Mutating a minibinder against an Actinomycetota glyoxalase

Target, a glyoxalase from Actinomycetota: MPSTTSSITEIGRVIIPVADQDRALAFYTEKLGLDVIADIPFGEGDRWIEVAPPGARTAVAFGPVLDGRVGVPTGVSFKTPDADALHDELAARGVDVDDVIAPPGAPRMFFFRDADSNTLHAAQEV

Starting binder: QEFTAADEALFRRLTRLFLENHREPKRTGSKEALRIKVGVMAAMADISRKFAENEDPQALMRELFG

Predicted complex (target, then binder):
Amino acid sequence: MPSTTSSITEIGRVIIPVADQDRALAFYTEKLGLDVIADIPFGEGDRWIEVAPPGARTAVAFGPVLDGRVGVPTGVSFKTPDADALHDELAARGVDVDDVIAPPGAPRMFFFRDADSNTLHAAQEV
Amino acid sequence: QEFTAADEALFRRLTRLFLENHREPKRTGSKEALRIKVGVMAAMADISRKFAENEDPQALMRELFG
Repeated sequence: MPSTTSSITEIGRVIIPVADQDRALAFYTEKLGLDVIADIPFGEGDRWIEVAPPGARTAVAFGPVLDGRVGVPTGVSFKTPDADALHDELAARGVDVDDVIAPPGAPRMFFFRDADSNTLHAAQEV
Repeated sequence: QEFTAADEALFRRLTRLFLENHREPKRTGSKEALRIKVGVMAAMADISRKFAENEDPQALMRELFG
């Protein structure tokens, strides 16, 4: 389906606040299995890190903490072929997961937290 | 994709903008400075991915920030 009416081509990244970039990186790569698609040093410990599922173009980026706040609802929703399997894998890896739910008219889904207590979402592909 | 002289000039301009906003203590309006820094870092990530197969943008980052 070509987009012929918009100059926007894609969502480049979603930026989430993290208190410690190395800890966040470990969570997103080791627990979630995402790939590092950018890790750009700016000196003095400043880095720009982006992670994404294999082959995906839209990334999650680890941003600076504005106003001292982490532990936010990010609005990031991951797709998975099997939400129950993913839920059980993340739980086994020590991830803070909510129970799988299946609201009427919606796919199976669950919320979970990253290492900075930011809330993420996973939903089964339809 | 070729990493041209124009691409390098853009990369260096973004680096200068980042450093000006990082090193200016009198810009205590931290939200504005931070938004500029975030925007620059996102743009540099896009450039780095665009040229991942050609010139190593990490080598340029090492030159500029090393």

All structures and outcomes here are computed predictions, and none has been tested by experiment.

1. Q: In the binder's second helix, L34 packs against target P64 and L66, and K37 forms a salt bridge with target D46. How do L34I and K37R compare with the starting design? A: The pair is predicted to be harmful, and the start remains the incumbent, the best design so far. The mutant cannot be placed reliably on the target. Both mutations keep the chemical class, so side-chain shape may matter at one site or both.

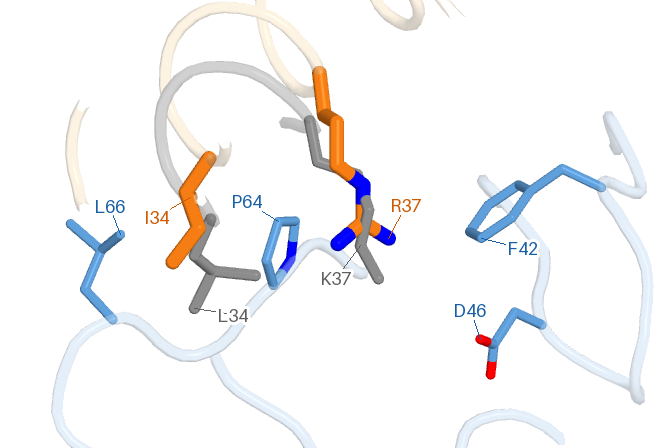
L34I and K37R near target F42, D46, P64 and L66, with old side chains in gray, new ones in orange and target residues in blue. Here and below, any dashes link polar atoms that lie close in one sampled model; the text counts only contacts that most of the models share.

2. Q: Binder K31 pairs with target D67, and L34 rests on target P64 and L66. Binder R49 touches target I37 and pairs with E50, but lies near the like charge of R13. What follows from K31N, L34E and R49Y? A: Together they are predicted to be harmful. No dependable binding arrangement emerges. Giving up salt bridges and putting a charge against a nonpolar patch could each contribute.

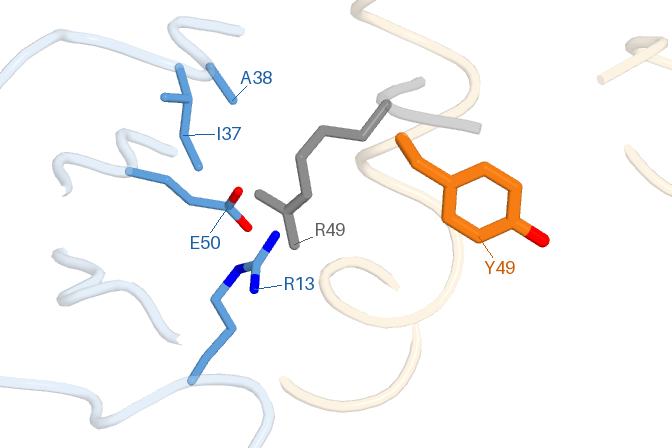
R49Y with target R13, I37, A38 and E50.

3. Q: F18, in the binder's first helix, packs on target F42, while G39, in the second, has no lasting contact. What do F18K and G39Y do? A: This mutant is predicted to be helpful and becomes the incumbent. K18 still lies against target F42, but adds hydrogen bonds to the backbone of F42 and G43 and a salt bridge to target D46. Y39 reaches target I15. Binder L19 and H22 now meet target E44, though H22 loses its hydrogen bond to target D46. Lysine probably suits this spot because its stem can pack while its tip bonds, but the tyrosine may share the credit.

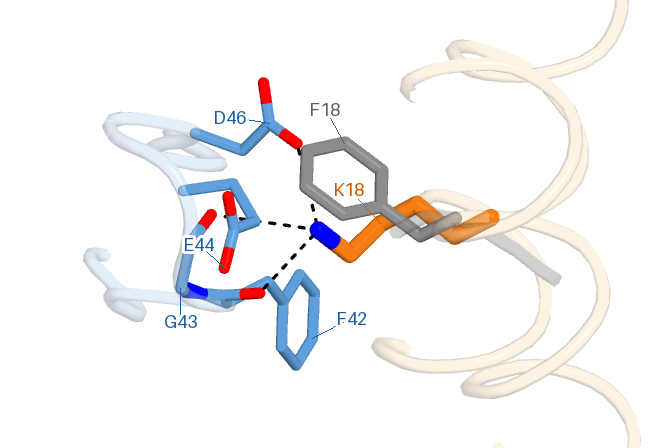
F18K with target F42, G43, E44 and D46.

4. Q: Binder K18 bonds to the backbone of target F42 and G43, and both K18 and K37 pair with target D46. How does a mutant with K18I and K37R fare? A: It is predicted to be very harmful, and its position on the target becomes uncertain. Isoleucine cannot make lysine's polar contacts, which is a plausible cause. K37R also appeared in mutant 1, however, and may carry its own cost.

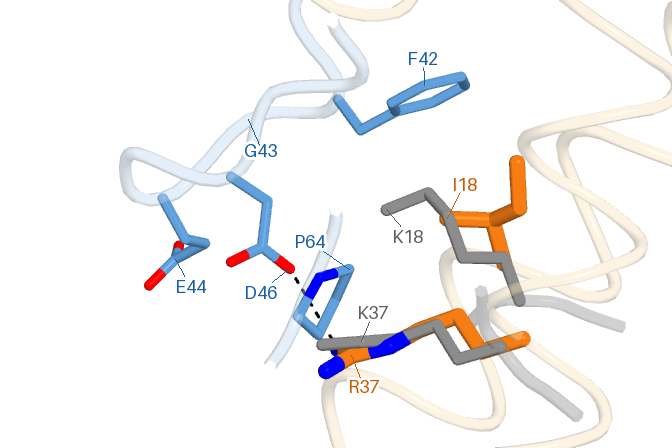
K18I and K37R with target F42, G43, E44, D46 and P64.

5. Q: Binder M41 lies against target F42, D46 and W48, and F65, in the third helix, also packs on target F42. What is the effect of M41F with F65K? A: The combination is predicted to be severely harmful, with no trustworthy structure for the complex. A rigid ring may not fit where flexible methionine did, and lysine takes away an aromatic partner of target F42.

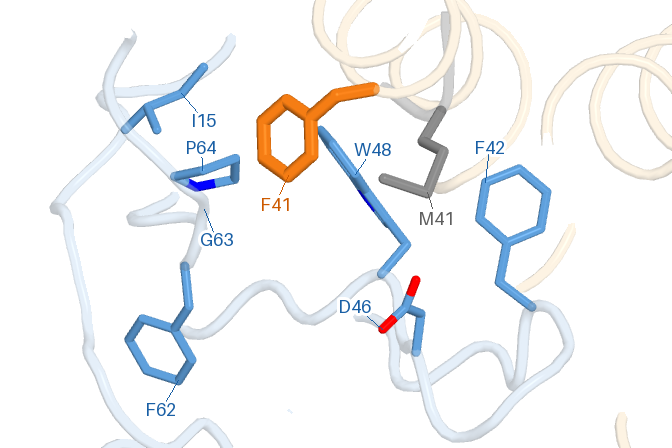
M41F among target residues including I15, F42, D46, W48 and P64.

6. Q: P25, in the binder's first helix, has no consistent target contact, and S48, in the second, only grazes target I40. What happens with P25V and S48T? A: They are predicted to be very helpful, and this mutant takes over as incumbent. T48 packs on target I40, presumably through its extra methyl group. V25 still makes no regular contact, although removing a proline might steady the helix. The size of the gain is hard to explain from contacts alone.

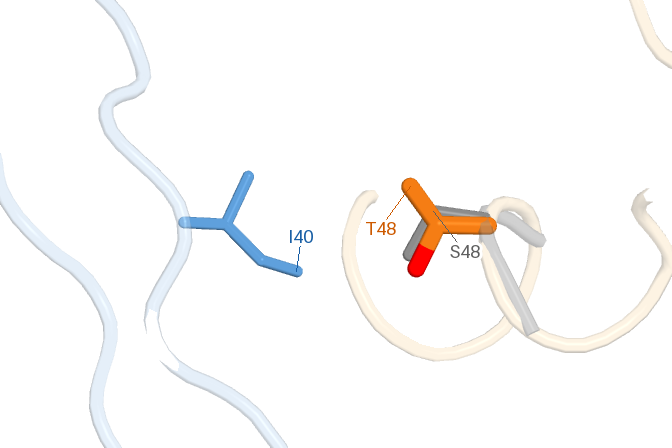
S48T beside target I40.

7. Q: Binder K18 and K37 both pair with target D46, and L34 covers target P64 and L66. Where do K18R, L34N and K37D lead? A: This set is predicted to be strongly harmful. The binder has no well-defined placement. Aspartate at 37 would face another acid, asparagine offers little nonpolar surface, and arginine may not reproduce lysine's bonding geometry. Their effects cannot be separated.

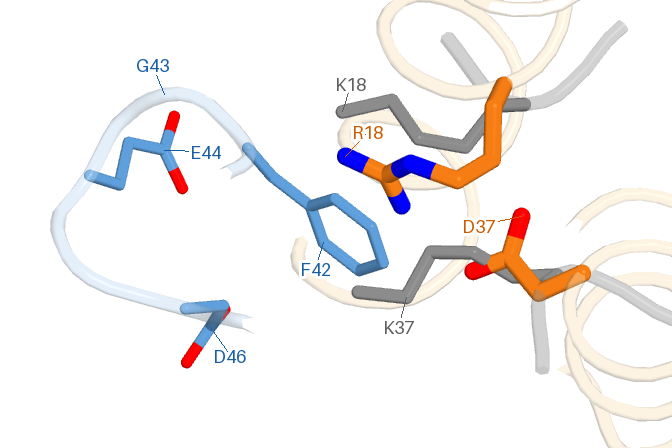
K18R and K37D with target F42, G43, E44 and D46.

8. Q: Binder H22 touches target E44, and binder M44 touches target F42. What comes of H22Y and M44W? A: The prediction is that they are very harmful. Y22 packs along target F42, G43 and E44 and hydrogen-bonds to E44, while W44 lies on target I40 instead of F42. The binder shifts, and K18 loses its bonds to target G43 and D46. The larger rings probably displace the binder, sacrificing more than their new contacts repay.

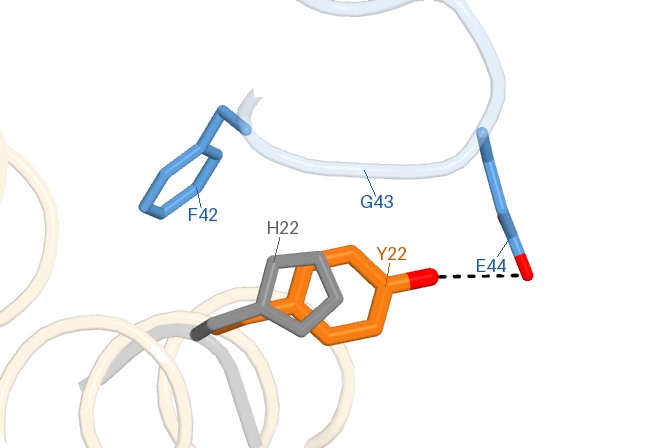
H22Y with target F42, G43 and E44, the old binder superimposed on the new pose.

9. Q: Binder Y39 packs on target I15, and R49 pairs with target E50 while sitting near target R13. How do Y39D and R49K compare with the incumbent? A: They are predicted to be harmful. D39 makes no lasting contact, whereas K49 keeps both the salt bridge and the nearby like charge. Losing the ring against target I15 is the likelier cause, despite a new contact between binder K31 and target L66.

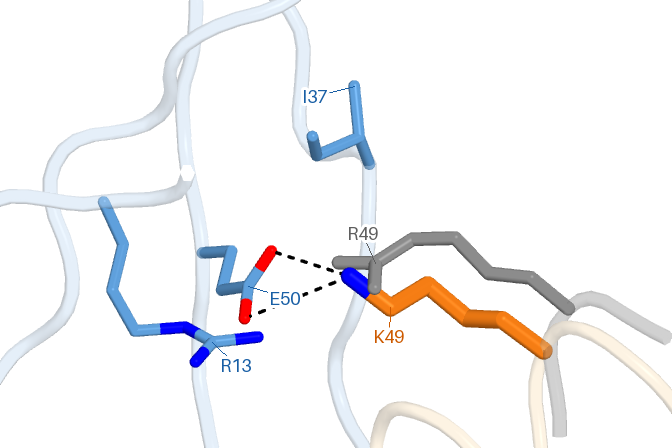
R49K with target R13, I37 and E50.

10. Q: Binder H22 rests on target E44, and M41 on target F42, D46 and W48. What do H22R and M41Y bring? A: This pair is predicted to be highly harmful, and the modelled complex is too uncertain to read. As in mutant 5, a ring replaces M41, which suggests limited room there, though each time another mutation came with it.

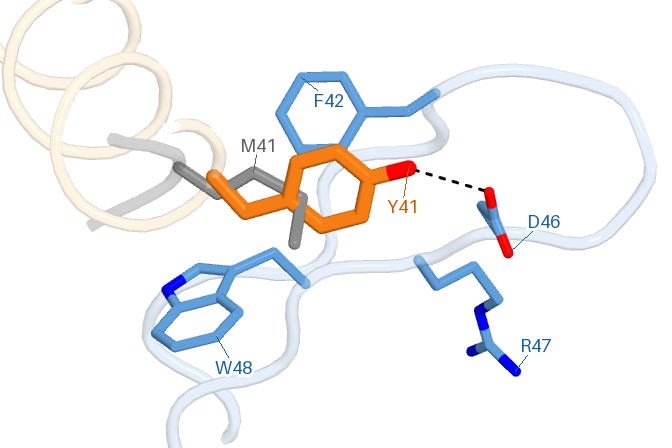
M41Y with target F42, D46, R47 and W48.

11. Q: Binder L19 touches target E44, L34 touches target P64 and L66, and the binder's own D46 forms a salt bridge with target R13. What is the result of L19M, L34K and D46F? A: The mutant is predicted to be very harmful. It finds no convincing fit on the target. Phenylalanine cannot supply the charge that paired with R13, and lysine brings a charge to a nonpolar patch, so either could be responsible.

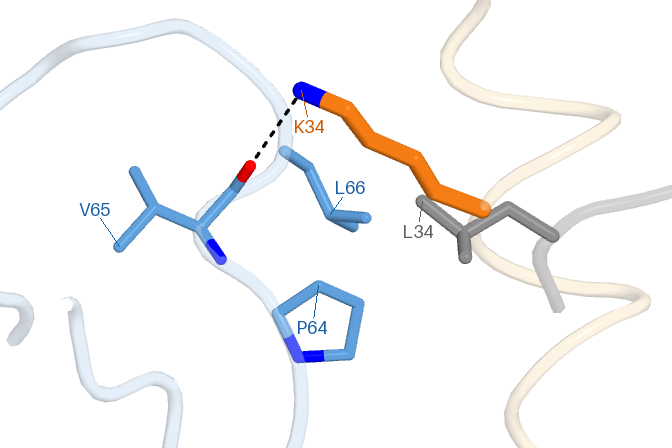
L34K with target P64, V65 and L66.

12. Q: Binder L19 packs on target E44, and Y39 on target I15. What about L19F and Y39F? A: These are predicted to be harmless, with no real gain, so the incumbent stays. F19 touches target G43 as well as E44, and F39 keeps the contact with I15. Binder H22 regains its hydrogen bond to target D46, while binder F11 and V38 slip off target F42 and I15, respectively. The tyrosine hydroxyl seems dispensable, unless opposing effects cancel.

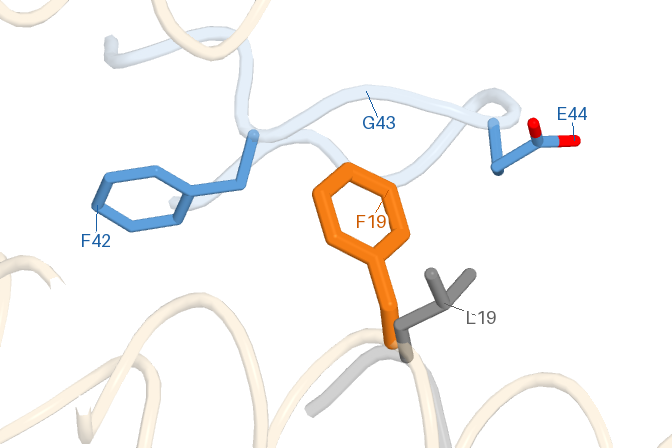
L19F with target F42, G43 and E44.

13. Q: In the binder's second helix, A42 sits against target R13 and W48, and A45 against target F42 and W48. How does the design respond to A42P and A45T? A: The change is predicted to be severely harmful, leaving no credible bound arrangement. Proline tends to disrupt a helix, and branched threonine may crowd the target's rings where alanine fitted.

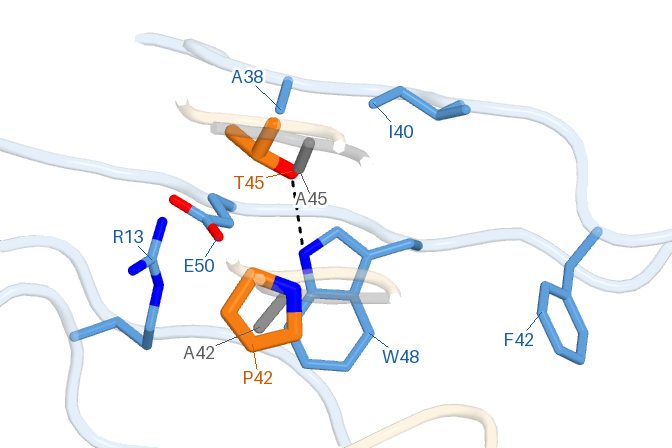
A42P and A45T with target residues including R13, I40, F42 and W48.

14. Q: Binder H22 packs on target E44, while Q58, in the third helix, has no regular target contact. What do H22Q and Q58H do? A: They are predicted to be harmful. Q22 merely brushes target D46, H58 gains no steady partner, and binder L34 loses touch with target P64. Weaker packing on these target loops may account for the decline.

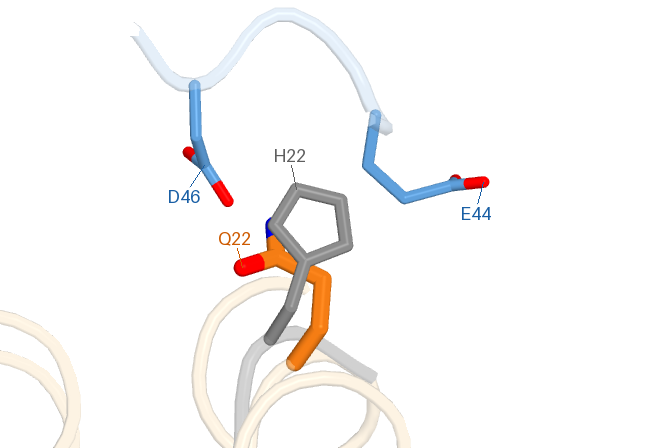
H22Q with target E44 and D46.

15. Q: Binder R49 lies between the opposite charge of target E50 and the like charge of target R13. P57, in the third helix, has no stable contact. How do R49M and P57F fare? A: The pair is predicted to be helpful and gives a new incumbent. M49 only skims target R13, I37, A38 and E50, and F57 forms no lasting contact. Some packing by binder F11, K31 and V38 disappears. Relief of repulsion from R13 may outweigh the lost salt bridge, or replacing proline may help the binder's fold.

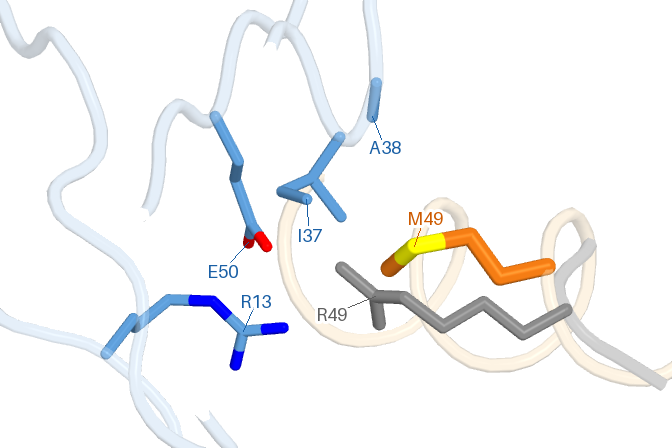
R49M with target R13, I37, A38 and E50.

16. Q: Binder I36 and D56 have no consistent target contacts, and M61, in the third helix, lightly touches target I40, P41 and F42. What follows from I36Q, D56N and M61Y? A: This mutant is predicted to be helpful and replaces the incumbent. Y61 packs on target I40 and F42 and hydrogen-bonds to the backbone of P41, while Q36 and N56 remain without steady partners. Binder K18 adds a salt bridge to target E44, and R35 meets target L66. Tyrosine, combining a ring with a hydrogen-bonding tip, is the likeliest contributor, though it is not tested alone.

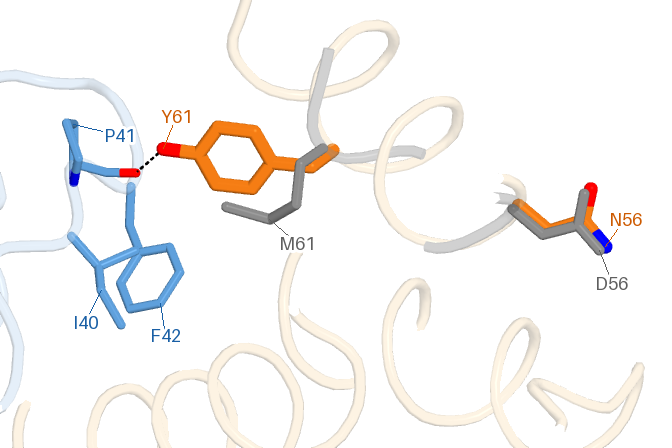
M61Y and D56N with target I40, P41 and F42.

17. Q: Binder K37 pairs with target D46, and binder D46 with target R13. What is the effect of K37E and D46N? A: They are predicted to be very harmful. E37 places a negative charge beside target D46, and N46 holds R13 by a hydrogen bond instead of a salt bridge. Binder K18 also loses its pairing with target E44, although H22 gains a hydrogen bond to target D46. Poorer charge matching is the probable explanation.

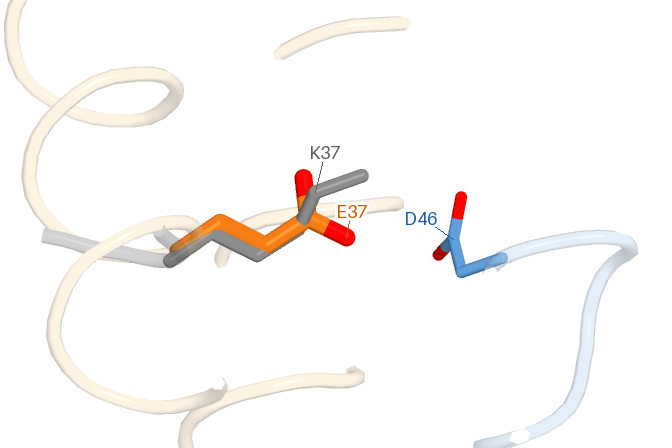
K37E beside target D46.

The best design is mutant 16, which carries F18K, P25V, I36Q, G39Y, S48T, R49M, D56N, P57F and M61Y. It is predicted to be far better than the start, with a confidently modelled interface.

Final binder: QEFTAADEALFRRLTRLKLENHREVKRTGSKEALRQKVYVMAAMADITMKFAENENFQALYRELFG

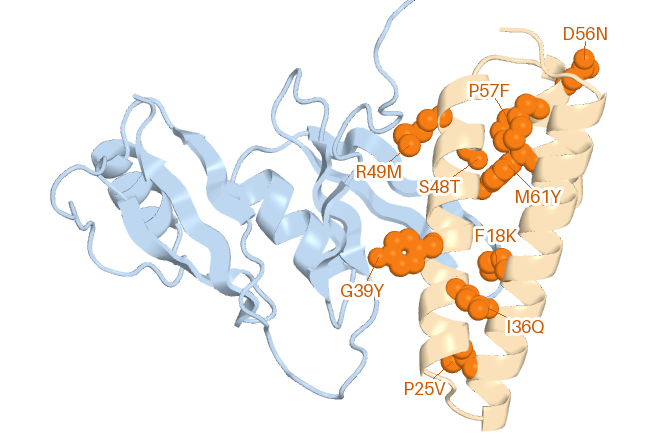
The final complex, with the target in pale blue, the binder in pale orange and side chains that differ from the start as orange spheres.

Because the mutations came in groups, the preferences of single positions are inferences. The predictions favor a nonpolar core against target F42 and W48, built from binder V38, M41, M44 and F65, with small alanines at 42 and 45. Around it they favor leucine at binder 34 against target P64 and L66, an aromatic ring at 39 against I15, threonine at 48 against I40, and tyrosine at 61 against I40, F42 and the backbone of P41.

They also favor matched charges: binder K18 at target E44 and D46 and the neighboring backbone, K37 at target D46, K31 at target D67, and binder D46 at target R13. Histidine is favored at binder 22, and uncharged methionine appears to suit 49. The predictions argue against acids at binder 37 or 39, polar residues at 34, rings at 41, proline at 42, loss of the charge at 46, and added bulk at 22 and 44 that shifts the binder away from the contacts of K18.